Q: The target is a lysozyme inhibitor LprI family protein from Herbaspirillum, possibly just one domain of it: MKYLLAALIGMTGIPLQAYAGNSYCDSRQPNREVIACYKSGIEVHASQIKKNYQILMQSPKLSPQEKDALRKDQEAWINKVGQHCGSDVRCVHDAAKERNAYLYLRVHKS

The starting minibinder is: QDDEDEDEEVQEAIAVLAFMLKASEDVDDPEKFIKEYLKFNKVDIDKLEEVVEKKFNKLNGNKRAKKALKAFLKIIREYKKEKKEEEEEE

Modelled complex:
Amino acid sequence: MKYLLAALIGMTGIPLQAYAGNSYCDSRQPNREVIACYKSGIEVHASQIKKNYQILMQSPKLSPQEKDALRKDQEAWINKVGQHCGSDVRCVHDAAKERNAYLYLRVHKS
Amino acid sequence: QDDEDEDEEVQEAIAVLAFMLKASEDVDDPEKFIKEYLKFNKVDIDKLEEVVEKKFNKLNGNKRAKKALKAFLKIIREYKKEKKEEEEEE
Repeated sequence: MKYLLAALIGMTGIPLQAYAGNSYCDSRQPNREVIACYKSGIEVHASQIKKNYQILMQSPKLSPQEKDALRKDQEAWINKVGQHCGSDVRCVHDAAKERNAYLYLRVHKS
Repeated sequence: QDDEDEDEEVQEAIAVLAFMLKASEDVDDPEKFIKEYLKFNKVDIDKLEEVVEKKFNKLNGNKRAKKALKAFLKIIREYKKEKKEEEEEE
């Protein structure tokens, strides 16, 4: 199923943008460019979330029980975003930014 | 033509799906996950099929991407069949 992800990303056709924040995206014109900016932003945040999640899951500092809890928490969080945001890319972007910050702190707090 | 404006909600749904699948490496059944997302968010499945078919037909020379879009189309068509059967059973 990794190929399904690649196909979905390829349908956007948008190169990654390193600093897609709310004020940057909201200043784009026309409105279609604002949405394109947020689509790029959530793609960047998804990569960072995946990377930080994998670092934690591969960490010897977490017990098997802690890793199982993190796995369940990640699944719950993803489902919550889908249910709360639906297809609203701004909503997803805000949630992803918050999640990425949380995972980043967990990776670096030791 | 400006078909893109009419399909914007579908394009955003695709982007969110890509996000969710990418953010979760541990999705054991991506097909089931995609179908549940489409149902919960009431995605216009006919428009989704149309958008994905257009992308599939426009791809040239990338066998991996074409194979992946074909798999996605299969999931969409299965979902349409399941939804139609549910409506007929009332």

A: All structures and binding outcomes here are computed predictions, not measurements.

Q: The first candidate is E25K. The binder's Glu25, in a loop, rests against the target's Lys50 and hydrogen-bonds to its Gln54. Is this predicted to be a stronger binder than the starting design?

A: No, weaker. Lys25 still touches Lys50, but the Gln54 bond is gone and the binder shifts. Repulsion between the neighbouring positive charges is a likely cause.

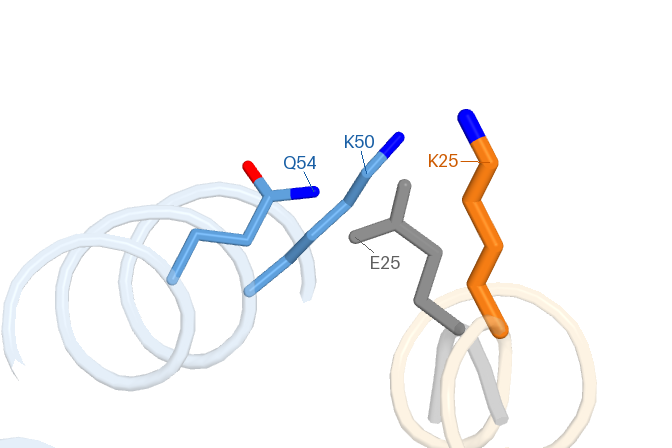
E25K near the target's Lys50 and Gln54, with the old side chain gray, the new one orange and target residues blue. Dashes in these pictures mark polar contacts in a single prediction; the description keeps to bonds found in a majority of the models.

Q: V52A changes a valine in the binder's third helix that lies against the target's Met11. If built, would it be expected to beat the starting design?

A: Probably not; it would fall far short, with no reliable pose predicted. Alanine may be too small to maintain the hydrophobic packing, whether against Met11 or within the binder.

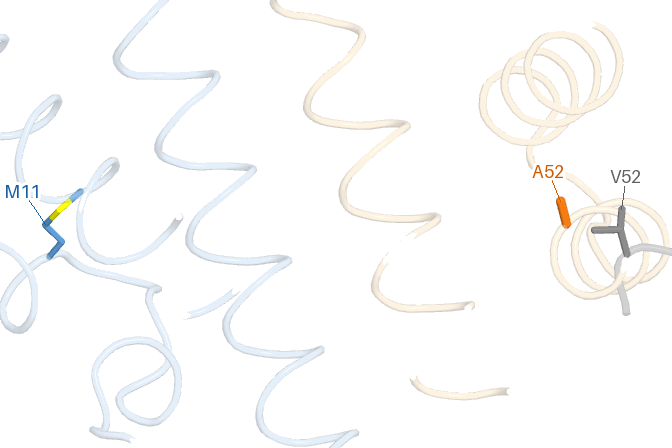
V52A beside the target's Met11.

Q: In the binder's fourth helix, Ile75 only grazes the target's Leu4. Would I75V outcompete the starting design in the predictions?

A: No, plausibly it would lose. Val75 does settle against Leu4, so the contacts don't explain the decline.

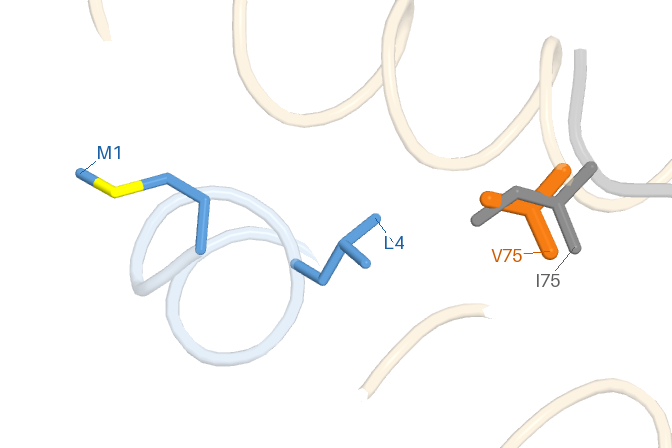
I75V with the target's Met1 and Leu4.

Q: The binder's loop residue Phe40 leans on the target's Gln83. Which direction does predicted binding move with F40A?

A: Nowhere; it stays about flat. Ala40 makes no lasting target contact, which suggests the ring contributes little. The starting design remains the best so far.

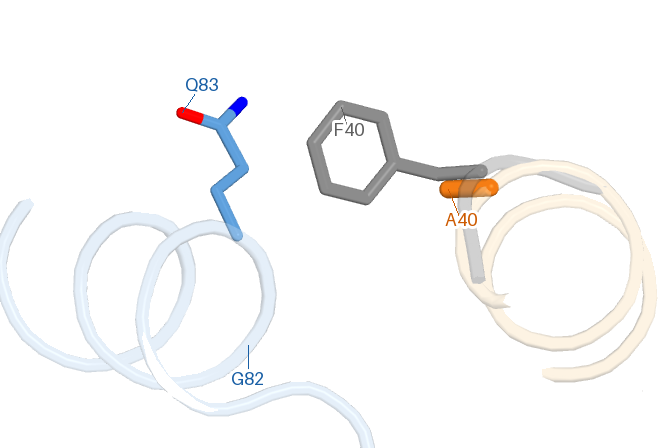
F40A near the target's Gly82 and Gln83.

Q: Glu12, in the binder's first helix, sits against the target's Ile35, Ser87 and Val89. Is E12V modelled as a stronger binder than the best design so far?

A: No, far weaker, and it finds no convincing pose. Valine might seem suited to Ile35 and Val89, but the site may need glutamate's reach and polar tip.

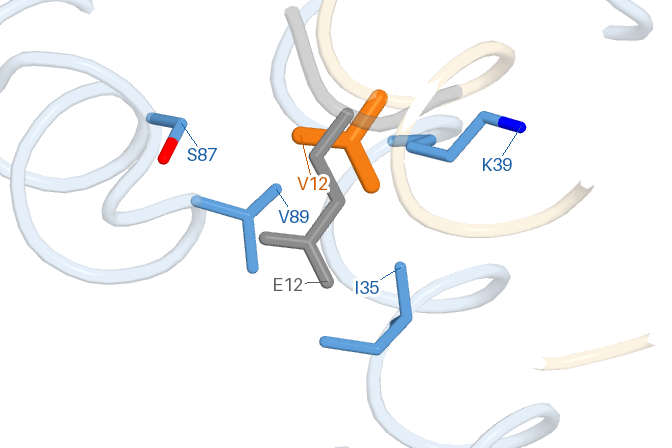
E12V among the target's Ile35, Lys39, Ser87 and Val89.

Q: E12Y puts tyrosine in place of that same glutamate. If made, would it be expected to bind better than the best design so far?

A: Probably not; it would trail badly, again without a dependable pose. Neither a small nor a large neutral side chain substitutes, so the carboxylate may matter, perhaps because the target's Lys39 and Arg90 are nearby.

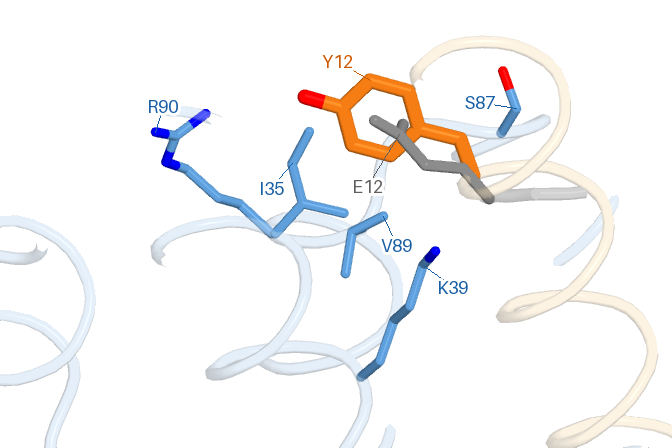
E12Y with the target's Ile35, Lys39, Ser87, Val89 and Arg90.

Q: The binder's Lys22, also in the first helix, touches the target's Leu5, Ala46 and Ser47, and hydrogen-bonds to that serine. Is K22M predicted to outcompete the best design so far?

A: No, plausibly it would lose heavily; its placement on the target is uncertain. Methionine keeps much of the length but lacks the charged amino group, which may be what this spot needs.

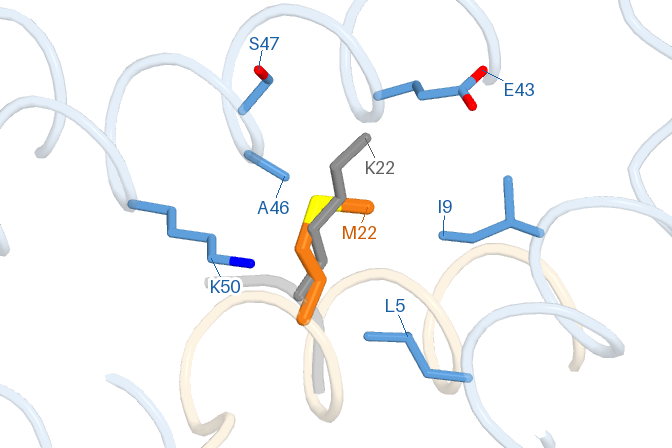
K22M near the target's Leu5, Glu43, Ala46, Ser47 and Lys50.

Q: Gln11, in the same binder helix, just brushes the target's Lys39. Which way does computed binding go with Q11F?

A: Downward. Phe11 also only brushes Lys39, so a polar side chain seems to be traded for a hydrophobic ring with little to bury itself against.

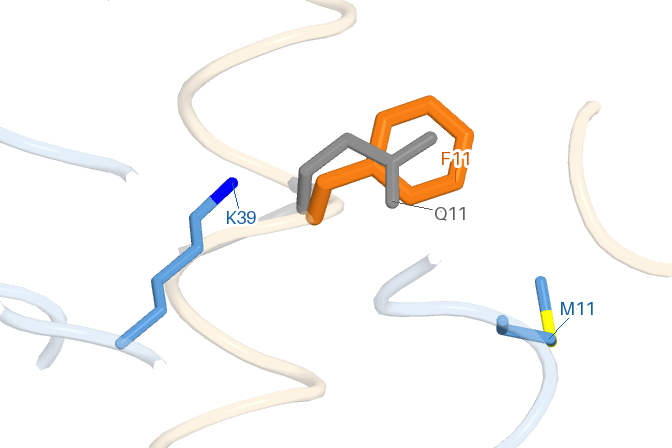
Q11F with the target's Met11 and Lys39.

Q: E25A returns to the binder glutamate that meets the target's Lys50 and Gln54. Is it predicted to bind more strongly than the best design so far?

A: No, more weakly. Ala25 has no persistent contact with the target. Since both alanine and lysine do worse, glutamate probably makes a useful contribution beyond simply avoiding repulsion.

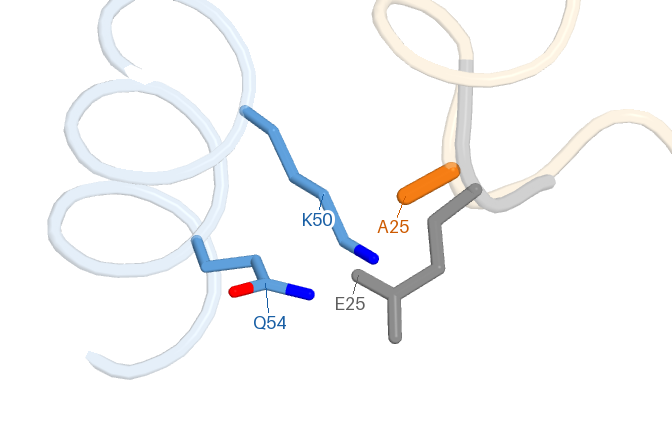
E25A beside the target's Lys50 and Gln54.

Q: Glu8, early in the binder's first helix, lightly touches the target's Asn31 and Ile35. Assuming E8D were built, would it be expected to beat the best design so far?

A: Most likely, yes, and the substitution is carried forward. Asp8 itself holds no steady contact. Elsewhere, the binder's Ala23 and Val27 gain packing on the target's Ile78 and Tyr53, while binder Asn41 leaves target Gly86 and binder Asp28 nears the like-charged target Glu75. The shorter acid may let the binder seat differently, but the contacts give no direct explanation.

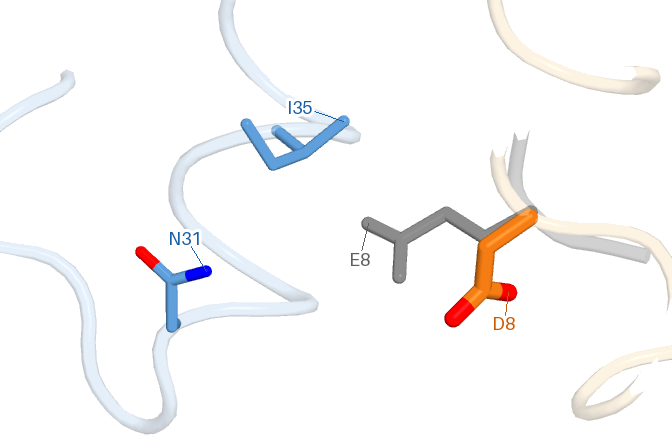
E8D near the target's Asn31 and Ile35.

Q: Q11T replaces the binder glutamine that skims the target's Lys39. Would it outcompete the best design so far, now the E8D design, in the predictions?

A: No, plausibly it would lose. Thr11 hydrogen-bonds to Lys39, but the binder shifts. It gains packing on the target's Leu8 and Met11, while losing its Glu25 salt bridge to Lys50, its Asp26 hydrogen bond to Gln54 and its Glu12 contact with Ser87. Those losses may outweigh the gains.

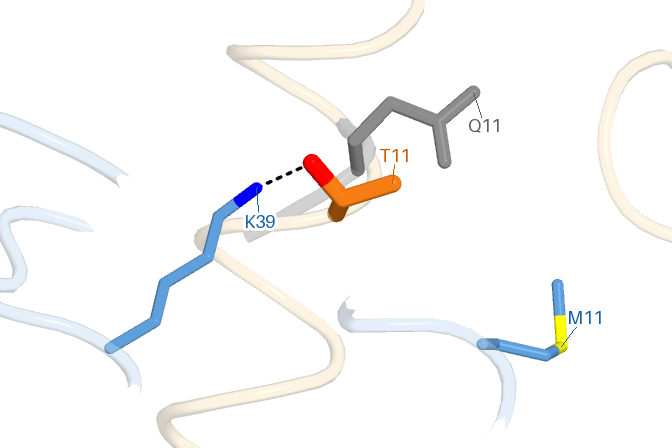
Q11T near the target's Met11 and Lys39, with the old binder laid onto the new pose.

Q: Val16, in the binder's first helix, nestles against the target's Ser87 and Val92. Which direction does modelled binding take with V16I?

A: Sharply downward, with no trustworthy pose. Isoleucine is only one carbon larger, which suggests there is little room to spare.

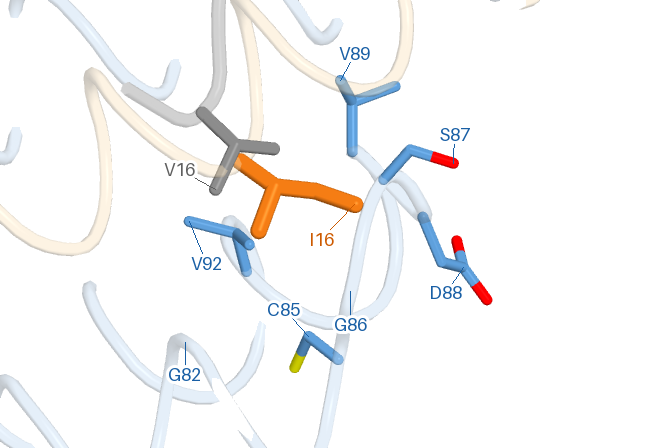
V16I laid onto the earlier design's pose, with the target's Cys85, Ser87, Val89 and Val92.

Q: V16Q swaps that valine for glutamine. Is this a stronger predicted binder than the best design so far?

A: No, much weaker, and no clear pose emerges. Glutamine is also larger than valine, consistent with a snug site, and its polar amide probably suits the target's Val92 poorly.

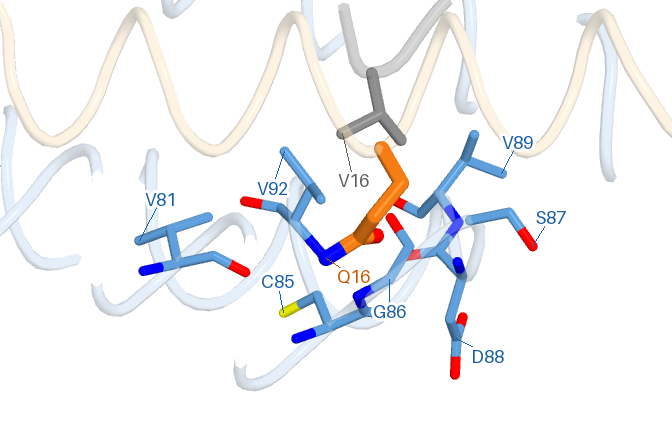
V16Q laid onto the earlier design's pose, with the target's Val81, Ser87, Val89 and Val92.

Q: The binder's Lys22 now rests on the target's Ala46 and Ser47. If K22I were built, would it be expected to beat the best design so far?

A: Probably not; it would fall well short and lacks a credible pose. Like methionine, isoleucine removes the charge. The Ser47 hydrogen bond is already absent in the best design so far, so that bond alone is unlikely to explain the preference for lysine.

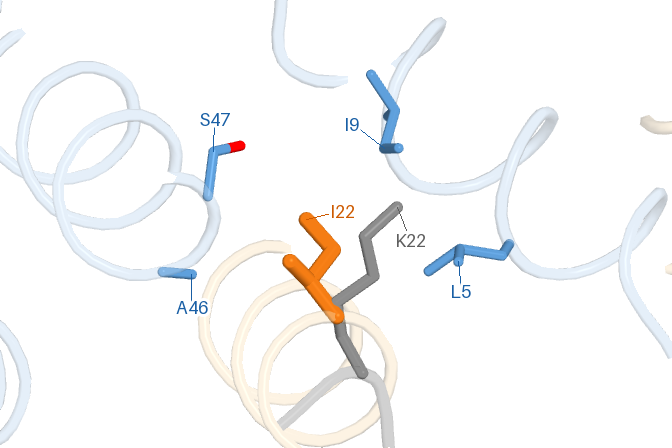
K22I with the target's Leu5, Ile9, Ala46 and Ser47.

Q: Phe19, in the binder's first helix, is surrounded by the target's Ile42, Ala46, Ile49, Trp77, Val92 and Ala96. Is F19Y predicted to outcompete the best design so far?

A: No, plausibly it would lose by a wide margin, with no well-defined pose. The added hydroxyl probably crowds this hydrophobic pocket or is buried without a hydrogen-bonding partner.

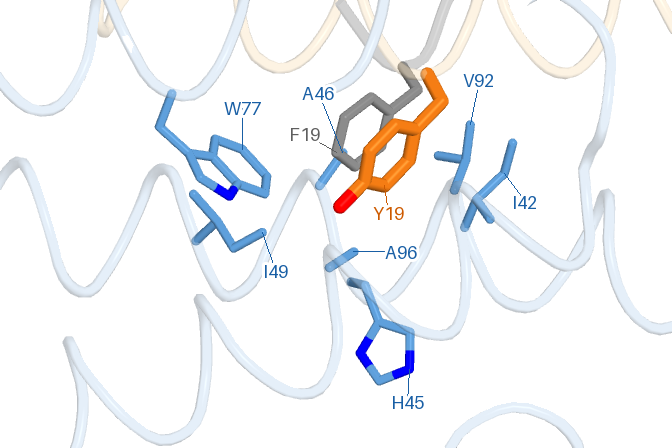
F19Y laid onto the earlier design's pose, among the target's Ile42, Ala46, Ile49, Trp77, Val92 and Ala96.

Q: E12M revisits the binder glutamate lying on the target's Ile35, Ser87 and Val89. Where does predicted binding move?

A: Far downward. Met12 keeps Ser87 and Val89 but loses Ile35, and a new hydrogen bond from the binder's Ala23 backbone to the target's Gln74 doesn't compensate. Methionine has similar reach, so this again points to glutamate's carboxylate.

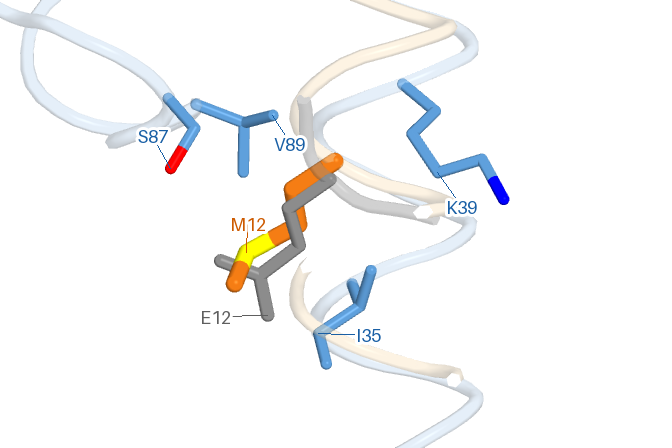
E12M with the target's Ile35, Lys39, Ser87 and Val89.

Q: Q11R puts arginine where the binder's glutamine grazes the target's Lys39. Is it modelled as stronger than the best design so far?

A: No, far weaker. Arg11 finds no stable target contact, though the binder's Asn41 regains the target's Gly86. A positive charge near Lys39 may be unfavorable, but phenylalanine and threonine also do worse, so charge is probably only part of it.

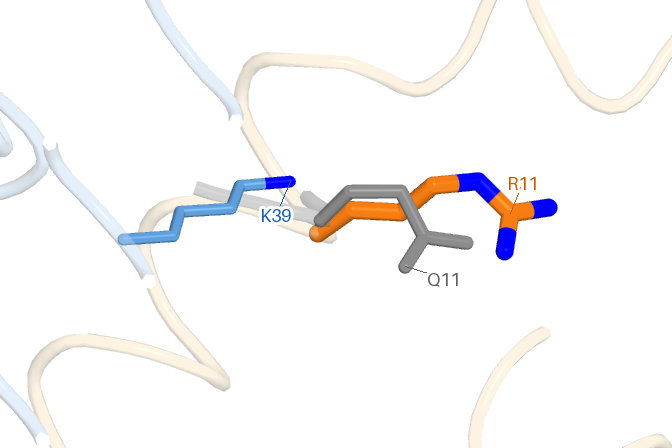
Q11R beside the target's Lys39.

Q: Tyr37, in the binder's second helix, lies against the target's Gly82 and Gly86 and hydrogen-bonds to the Gly86 backbone. Assuming Y37N were built, would it be expected to beat the best design so far?

A: Most likely, yes, by a large margin, so it is kept. Asn37 touches and hydrogen-bonds to the target's Asn79, and its backbone hydrogen-bonds with the target's Gln83. The binder's Gln11 gains the target's Ile35 and a hydrogen bond to the Arg32 backbone, and binder Val16 gains target Val89. The binder's Glu12, Phe19 and Lys22 lose the target's Ser87, Ile49 and Ser47, respectively. Removing the bulky ring probably lets this stretch approach closely enough for backbone bonding.

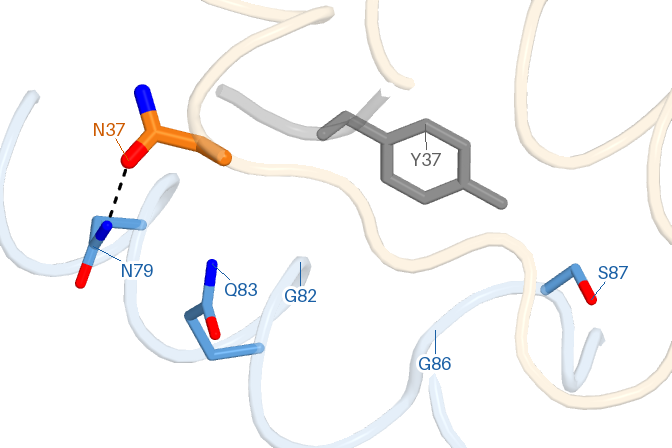
Y37N with the target's Asn79, Gly82, Gln83, Gly86 and Ser87.

Q: Which design comes out best overall?

A: The one carrying E8D and Y37N, predicted to bind far better than the start, with a confidently modelled interface: QDDEDEDDEVQEAIAVLAFMLKASEDVDDPEKFIKENLKFNKVDIDKLEEVVEKKFNKLNGNKRAKKALKAFLKIIREYKKEKKEEEEEE

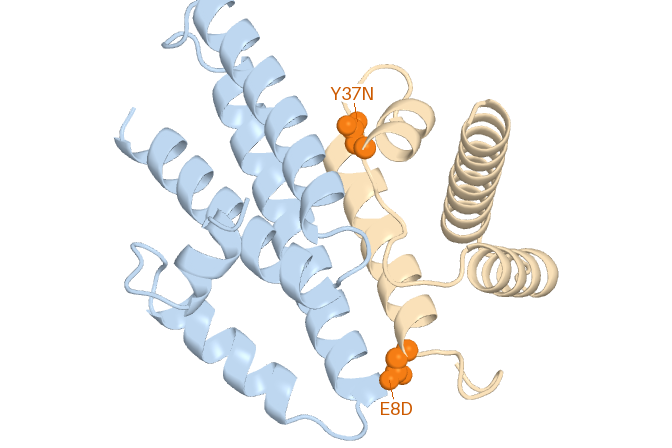
The final complex, with the target pale blue, the binder pale orange and the side chains that differ from the start as orange spheres.

Q: What does this target want from a binder?

A: The predictions favor a closely fitted hydrophobic centre on the binder's first helix. Phe19 fills the pocket formed by the target's Ile42, Ala46, Trp77, Val92 and Ala96, and a compact Val16 meets the target's Ser87, Val89 and Val92. The binder's Met20, Ala23 and Phe33 cover the target's Ile78, though those positions are untested.

Around that centre, they favor polar side chains. In the final model, the binder's Asp8 hydrogen-bonds to target Asn31, Gln11 to the target's Arg32 backbone and Glu12 to its Val89 backbone. Binder Glu25 forms a salt bridge with target Lys50, and lysine is preferred at binder position 22 despite being near that same charge. A small amide at binder position 37 bonds to target Asn79, while the following loop makes backbone bonds with the target's Gly82 and Ser87 and a salt bridge from its Lys42 to target Asp88.

The predictions disfavor enlarging the binder's Val16, adding a hydroxyl to Phe19, making Glu12 or Lys22 hydrophobic, removing the acid at Glu25, or replacing Gln11 with an aromatic, short or positive side chain. Trimming the binder's Val52 or Ile75 is also costly in the starting design, whereas its Phe40 ring appears dispensable there.